# Substitutions in a minibinder against a Xanthomonadaceae helix-turn-helix protein

The surface covered by this binder combined a hydrophobic patch of phenylalanine and leucine with polar glutamine, serine and arginine side chains. It belonged to a helix-turn-helix domain-containing protein from Xanthomonadaceae.

Target sequence: MENLTASEIIDRLGGTAEVARICQIKSPSVSEWRSKGIPPARRQFLELLKPEAFAAPPAAVVRTFSDKRLSKRALRAKLGLNNDAQLAKMLQLRVELVEAWAEEDQVPSIPQVLRLLGIEEPPPSWRP

Starting 64-residue minibinder: SMLERVLEELKKIAEKYKVPASTFDFFEKLLRKQFRKHPSPKSRRKISKIFLNHFLATAEERRQ

The predicted pose of the binder on its target:
């Protein structure tokens, strides 16, 4: 499990002033959270609004890129991957297939890629 | 509707703790956005609980 501090979470949310605006409270209260921790009611609220700030897994399903077409290079960069083997593992494809894709050409519109990019609806068991 | 019930509860809290209208409007707009993003009744019940708890905490803190 992660060990993100309250301070790290607040920085990911946009800093003390932004969190204060989101919660509609004064900035000194948010600053206190950096040392005392984020109260549970506040944490649940912020987690609802910006789940990525709370160490969302980078390998989680990437939704909402449905209208964008990405090159293999761009897809790797967006996912934070260093090589085609990591990309193949994430797509659950053989590395030889992914290595055959040209770096600057759009990735093929195959089911594995479409699901990763959120163009096809994932099974309900993934999330609510 | 569930939205209307939650907004009524938020309004009762705002009246009890004298929360400014601008603050209430901020949370109302955000709640409506969250309901649009998460249409399932299960998600909306969870969102409602989160909003009520957070708004109450905010109202109590502002009274200080």
């Amino acid at each position: 499990m992660e060990n993100l501090t309250a301070s790290e979470i607040i920085d990911r949310l946009g800093g003390t002033a932004e969190v204060a605006r989101i919660c509609q409270i004064k900035s000194p209260s948010v600053s206190e959270w950096r040392s005392k921790g984020i109260p549970p009611a506040r944490r649940q609220f912020l987690e609802l609004l910006k789940p990525e700030a709370f160490a969302a897994p980078p390998a989680a399903v990437v939704r909402t890129f449905s209208d964008k077409r990405l090159s293999k290079r761009a897809l790797r960069a967006k996912l934070g991957l260093n090589n085609d083997a990591q990309l193949a593992k994430m797509l659950q494809l053989r590395v030889e297939l992914v290595e055959a894709w040209a770096e600057e050409d759009q990735v093929p519109s195959i089911p594995q890629v479409l699901r990763l990019l959120g163009i096809e609806e994932p099974p309900p068991s993934w999330r609510p | 509707s569930m939205l209307e019930r939650v907004l009524e509860e938020l309004k009762k809290i705002a009246e009890k703790y004298k929360v400014p209208a601008s603050t209430f409007d901020f949370f109302e707009k955000l709640l409506r956005k969250q309901f649009r993003k998460h249409p399932s009744p299960k998600s909306r019940r969870k969102i409602s609980k989160i909003f009520l708890n957070h708004f109450l905490a905010t109202a109590e803190e502002r009274r200080q």

The binder's second helix lay against target I22, Q24, F45 and L49. Its third helix ran from target L48, F45 and Q44 past target R42 and C23 to target I25 and S29.

All structures and binding outcomes here came from computation, and none was measured. Each step made substitutions in the current lead, the best binder design up to that point, and was judged against it.

## Step 1: F27→H

F27, in the binder's second helix, rested against target Q24 and F45. F27→H was predicted to strengthen binding, and the variant became the current lead. Histidine kept both partners, so the contacts alone did not explain the gain. A more polar ring may have suited a site shared between an amide and an aromatic group.

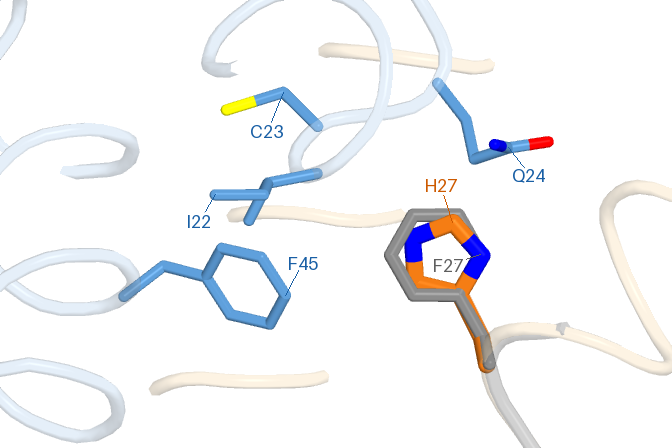
F27→H beside target Q24 and F45, with the old side chain gray, the new one orange and target residues blue. Here and below, any dashes link polar atoms that lie close in one sampled model; the text goes by what most predictions agree on, which may be fewer bonds.

## Step 2: F26→L, N53→R and H54→F

Binder F26 lay against target I22 and Q24, and N53 grazed target A41. H54 contacted target C23, R42 and F45 and hydrogen-bonded to the arginine. The three substitutions were expected to leave the binder far less able to bind, and were discarded.

F54 kept the packing but lost the hydrogen bonds, and R53 made only glancing contacts. L26 lost target I22, and binder T58 lost target I25. The missing bonds to the arginine were a plausible cause, although no substitution was isolated.

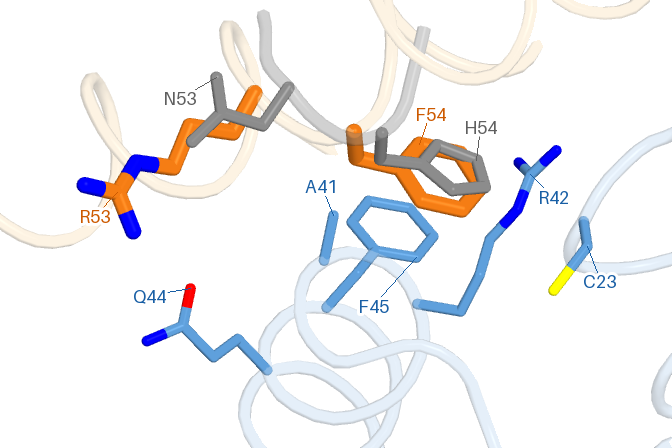
H54→F and N53→R with target C23, A41, R42, Q44 and F45.

## Step 3: H54→N

H54, with its hydrogen bonds to target R42, was next replaced alone. Predicted binding for H54→N was about equal to that of the current lead, which was retained. Asparagine preserved those bonds and the contact with target F45, though it no longer packed against target C23 or R42. This suggested that hydrogen bonding mattered more here than a ring.

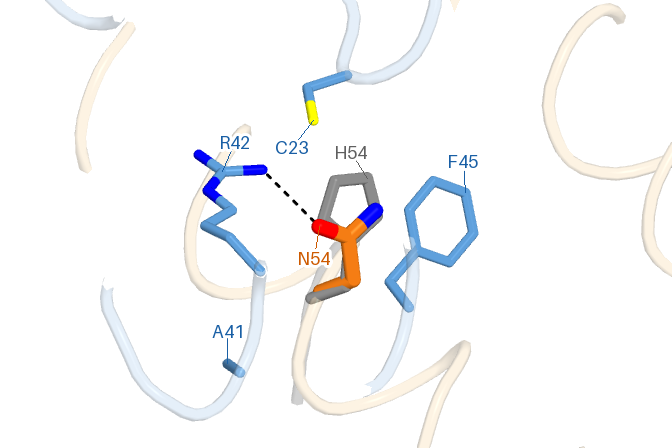
H54→N with target C23, A41, R42 and F45.

## Step 4: T58→V

T58, in the third helix, leaned on target I25 and hydrogen-bonded to target R42. The calculation suggested that T58→V weakened binding, so threonine stayed. Valine only brushed target C23, Q24 and R42, and binder H54 lost its backbone hydrogen bond to that arginine. Because valine is similar in size but has a methyl in place of the hydroxyl, the loss probably reflected the missing polar group.

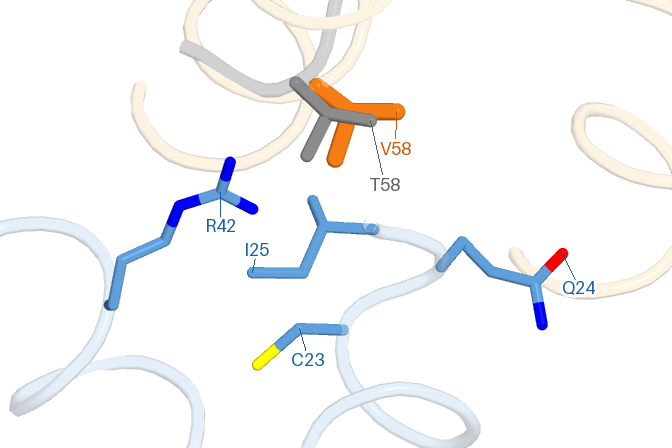
T58→V with target C23, Q24, I25 and R42.

## Step 5: Q34→L, F51→L and A57→W

Binder Q34 touched target L48 and L49, F51 sat against target F45 and L48, and A57 only just reached target R42. Together the substitutions greatly weakened modelled binding and were not kept.

Both new leucines lost target L48, while W57 met target P39 and A41. Binder T23 and T58 also lost their packing against target Q24 and I25, respectively. Poorer coverage of the hydrophobic patch, displacement by the bulky tryptophan, or both could have been responsible.

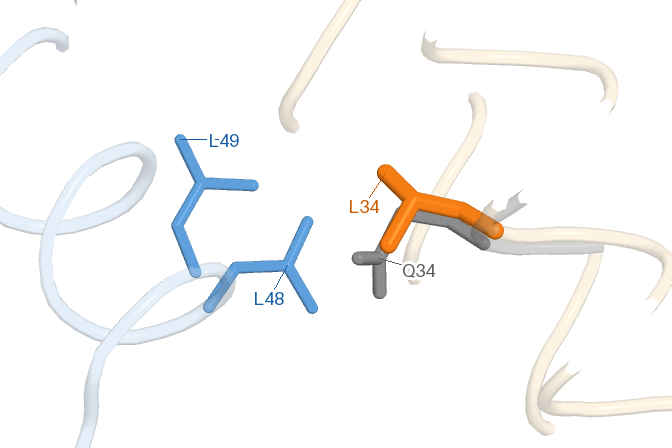
Q34→L with target L48 and L49.

## Step 6: R62→K

R62, near the end of the third helix, had only slight contact with target Q24. The R62→K variant was expected to be about as able to bind as the current lead, and was not adopted. Lysine hydrogen-bonded to the backbone of target Q24, while binder T58 lost its packing on target I25. The charge was conserved, and these small changes may have offset each other.

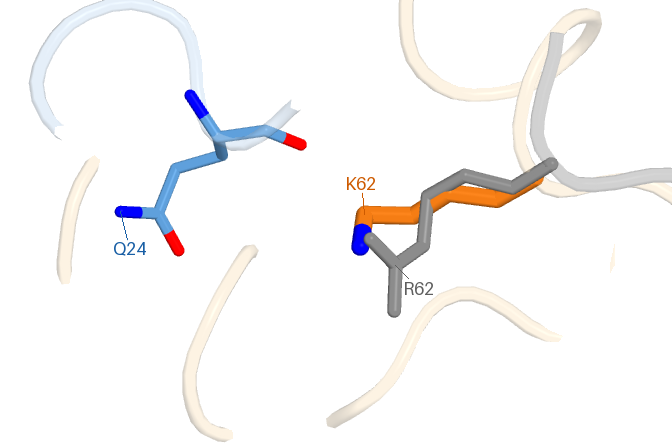
R62→K with target Q24.

## Step 7: F51→L, A57→I and E61→F

Binder F51 covered target F45 and L48, and A57 skimmed target R42. E61 formed a salt bridge with that arginine and a hydrogen bond with target S29. Computed binding for the triple variant was far worse than that of the current lead, which stood.

No reliable binding arrangement emerged, so new contacts could not be assigned. Removing an aromatic contact and a charge pair at once may have undermined both the hydrophobic and the polar parts of the interface.

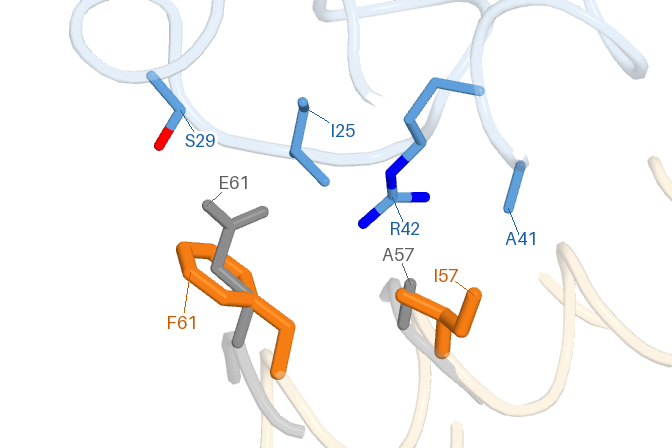
E61→F and A57→I with target I25, S29, A41 and R42.

## Step 8: F26→H

F26, in the second helix, contacted target I22 and Q24. The prediction was that F26→H strengthened binding, and this variant became the current lead. Histidine retained both contacts and added a hydrogen bond to the backbone of target I22. That bond was the likely benefit, since imidazole offers a flat packing face together with polar nitrogens that phenylalanine lacks.

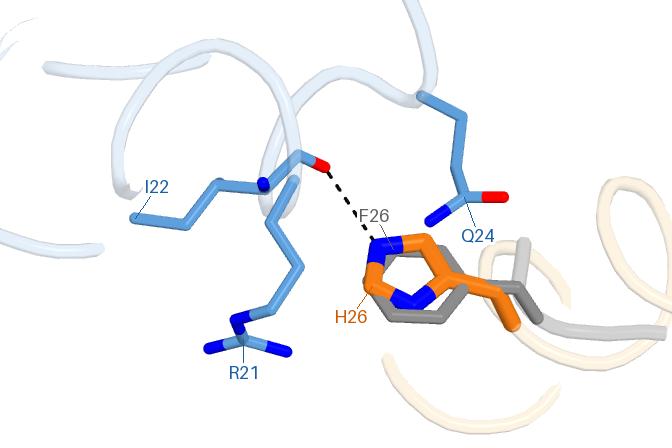
F26→H with target R21, I22 and Q24.

## Step 9: I50→R, F51→W and A57→F

Binder I50 and F51 both pressed against target F45 and L48, with I50 also touching target Q44. A57 made a backbone hydrogen bond to target R42. The substitutions were predicted to weaken binding severely and were dropped.

R50 gained a hydrogen bond to the backbone of target Q44 but lost target F45. W51 exchanged target L48 for L49, and F57 lay against target P39, A41 and R42. Elsewhere, binder H26 gained a bond to the backbone of target R21, but binder T23, Q34 and H54 each lost an interaction. Three larger side chains probably disturbed the fit by more than the new contacts could repay.

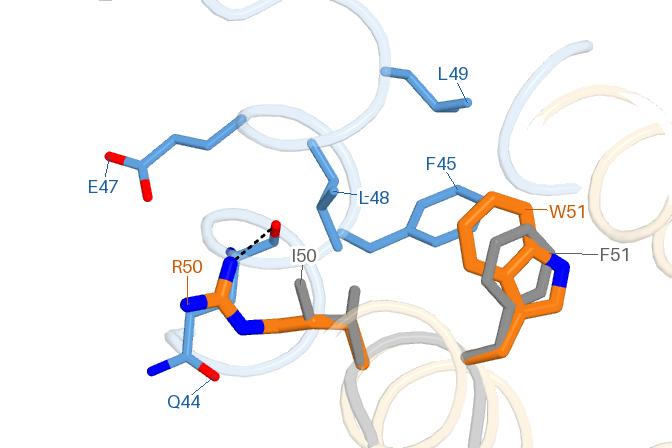
I50→R and F51→W with target Q44, F45, L48 and L49, the old binder superimposed on the new pose.

## Step 10: F51→I

F51, the partner of target F45 and L48, was now changed alone. The F51→I variant was modelled as less able to bind and was set aside. Isoleucine touched the same residues, and binder L30 even gained packing on target F45, so the contacts gave no clear explanation. A smaller, branched side chain may have filled the site less well than a flat ring.

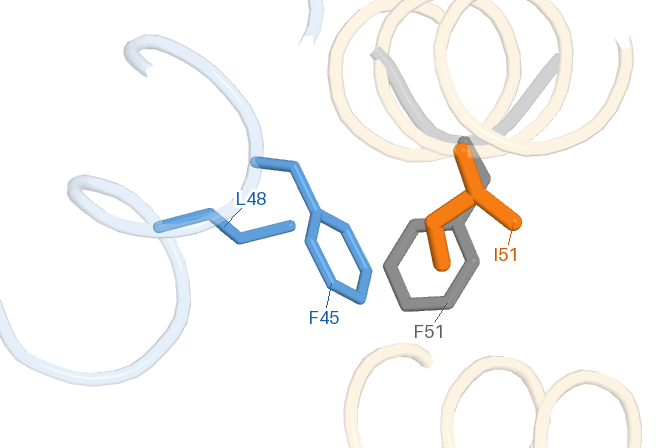
F51→I with target F45 and L48.

## Step 11: S40→T

S40 lay in a binder loop and had no consistent contact with the target. Predicted binding for S40→T roughly matched that of the current lead, so serine stayed. Threonine made no lasting contact either, which probably explained why its extra methyl group mattered little.

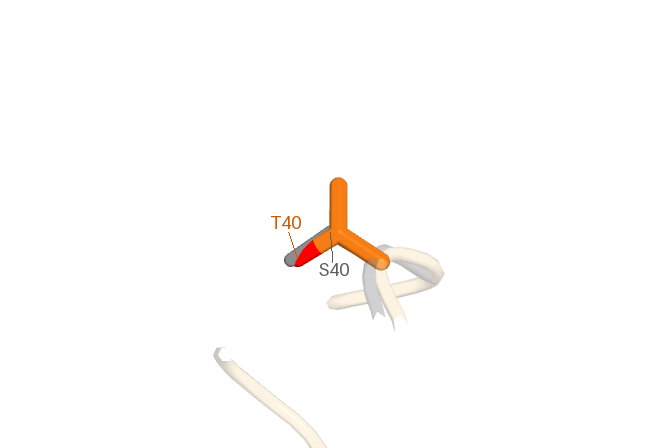
S40→T, with the old binder superimposed on the new pose and no target residue near enough to draw.

## Step 12: R5→A

R5, in the binder's first helix, did not steadily engage the target. The calculation suggested that R5→A left binding essentially unchanged, and it was not carried forward. Alanine also stayed out of the interface, implying that the long, charged side chain had contributed little to recognition.

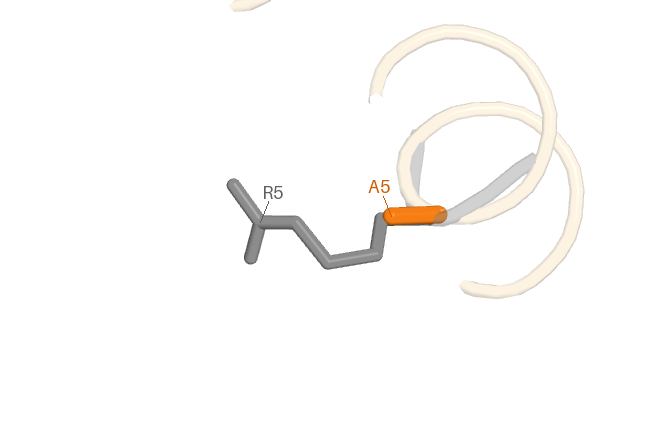
R5→A, with no target residue close enough to show.

## Step 13: F51→Q

The ring of binder F51 still rested on target F45 and L48. F51→Q greatly weakened predicted binding and was rejected. Glutamine kept target F45 but lost target L48, while binder L30 gained packing on target F45. A polar amide was probably a poor match for this hydrophobic patch, consistent with the milder penalty for nonpolar isoleucine.

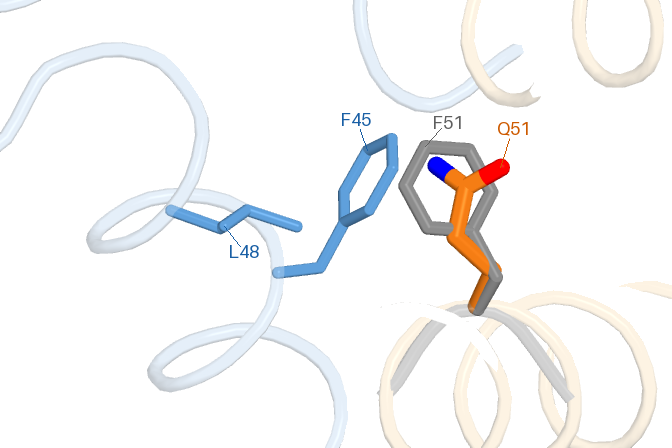
F51→Q with target F45 and L48.

## Step 14: K16→R, T23→V and K42→A

Binder T23 packed against target Q24 and hydrogen-bonded to it, whereas K16 and K42 had no regular target partners. The substitutions were expected to leave the binder better able to bind, and all three entered the current lead.

V23 kept the packing without the hydrogen bond, and R16 and A42 remained outside the interface. The contacts did not account for the gain. Nonpolar packing by valine or helix stabilization by alanine might have helped, but neither was tested separately.

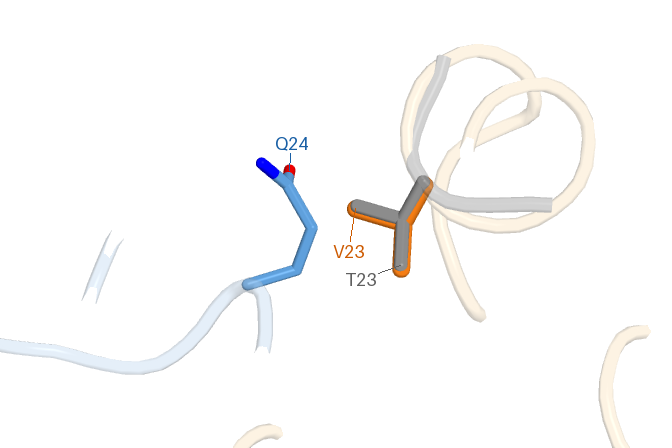
T23→V with target Q24.

## Step 15: I50→L, H54→Y and E61→D

Binder I50 contacted target Q44, F45 and L48. H54 and E61 held target R42 through hydrogen bonds and a salt bridge, and E61 also reached target I25 and S29. Computed binding for this combination fell far below that of the current lead, which was kept.

The variant could not be placed on the target with confidence. Although the substitutions looked conservative, leucine branches differently, tyrosine is larger and aspartate is shorter. Together they may have spoiled the geometry of the third helix's contacts.

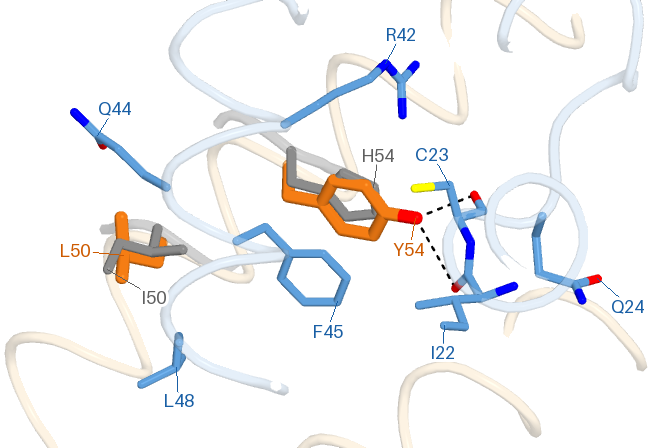
H54→Y and I50→L with target residues including C23, R42, Q44, F45 and L48.

## Step 16: K12→R, L31→I and K49→Q

K12, L31 and K49, one in each binder helix, lacked persistent target contacts. The prediction was that these substitutions left binding about the same, and they were not retained. None of the replacements engaged the target, so these positions seemed to tolerate modest changes without offering a benefit.

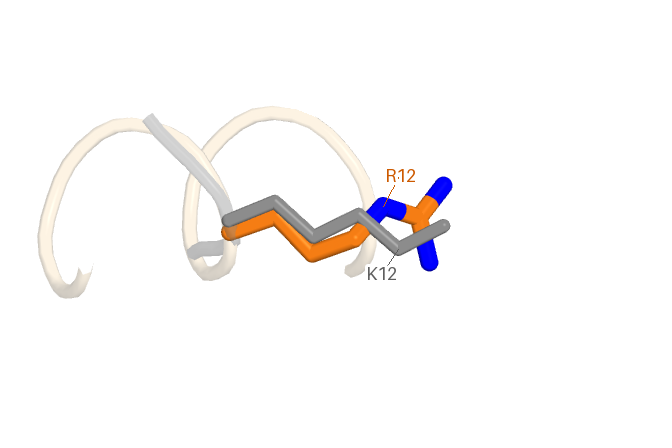
K12→R, with no target residue near enough to appear.

## Step 17: L30→F, Q34→N and E61→W

Binder L30 lightly touched target I22, F45 and L49, and Q34 lay on target L48 and L49. E61 contacted target I25 and S29 and paired with target R42. The substitutions were predicted to weaken binding, leaving the current lead in place.

F30 packed against target L49, while N34 kept only target L48. W61 met target I25 and K26 and still hydrogen-bonded to target S29, but could not form the salt bridge. Binder H54 also lost its backbone bond to target R42, and T58 its packing on target I25. A looser hold on the arginine was a reasonable explanation, though the three effects could not be separated.

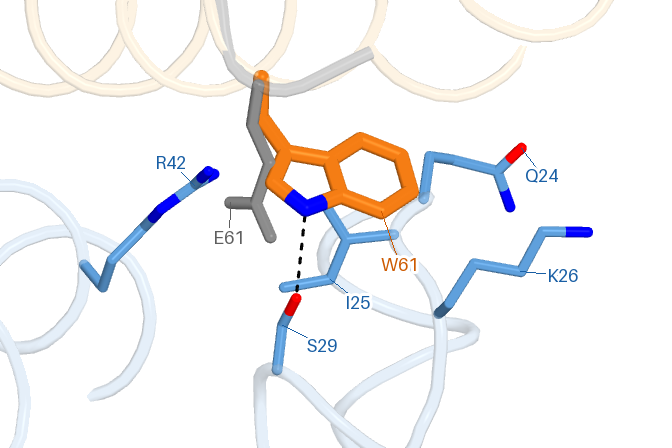
E61→W with target Q24, I25, K26, S29 and R42.

## The final design and what the target wants

The best design overall came from step 14. It carried K16→R, T23→V, F26→H, F27→H and K42→A, and was predicted to bind far better than the starting design, through a confidently modelled interface.

Final sequence: SMLERVLEELKKIAERYKVPASVFDHHEKLLRKQFRKHPSPASRRKISKIFLNHFLATAEERRQ

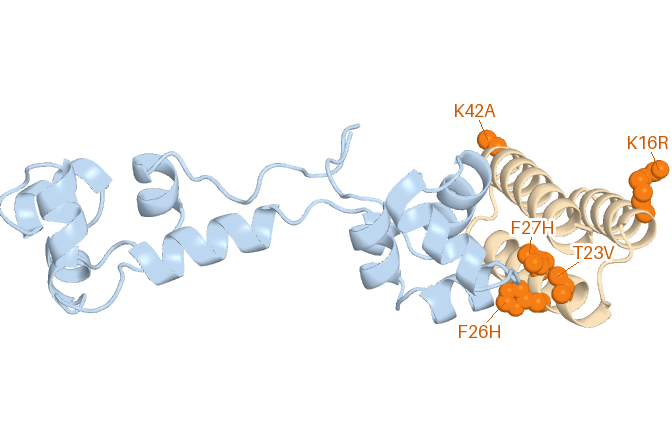
The final complex, with the target pale blue, the binder pale orange and side chains that differ from the start as orange spheres.

The predictions favored close nonpolar packing over target F45 and L48, supplied by binder I47, I50 and F51, with Q34 alongside. The evidence was clearest at position 51, where phenylalanine outperformed isoleucine and far outperformed glutamine.

Around target R42, they favored polar partners on the binder: histidine or asparagine at 54, the threonine hydroxyl at 58 and glutamate at 61, with a small alanine at 57. Support for positions 50, 57 and 61 was less direct, because these changed only in combinations. Beside target I22 and Q24, histidine was preferred to phenylalanine at binder positions 26 and 27, and valine was compatible with position 23.

The changes to avoid, by these predictions, were removing the ring at binder position 51, stripping polar partners from target R42, and adding several bulky side chains to the contact face of the third helix.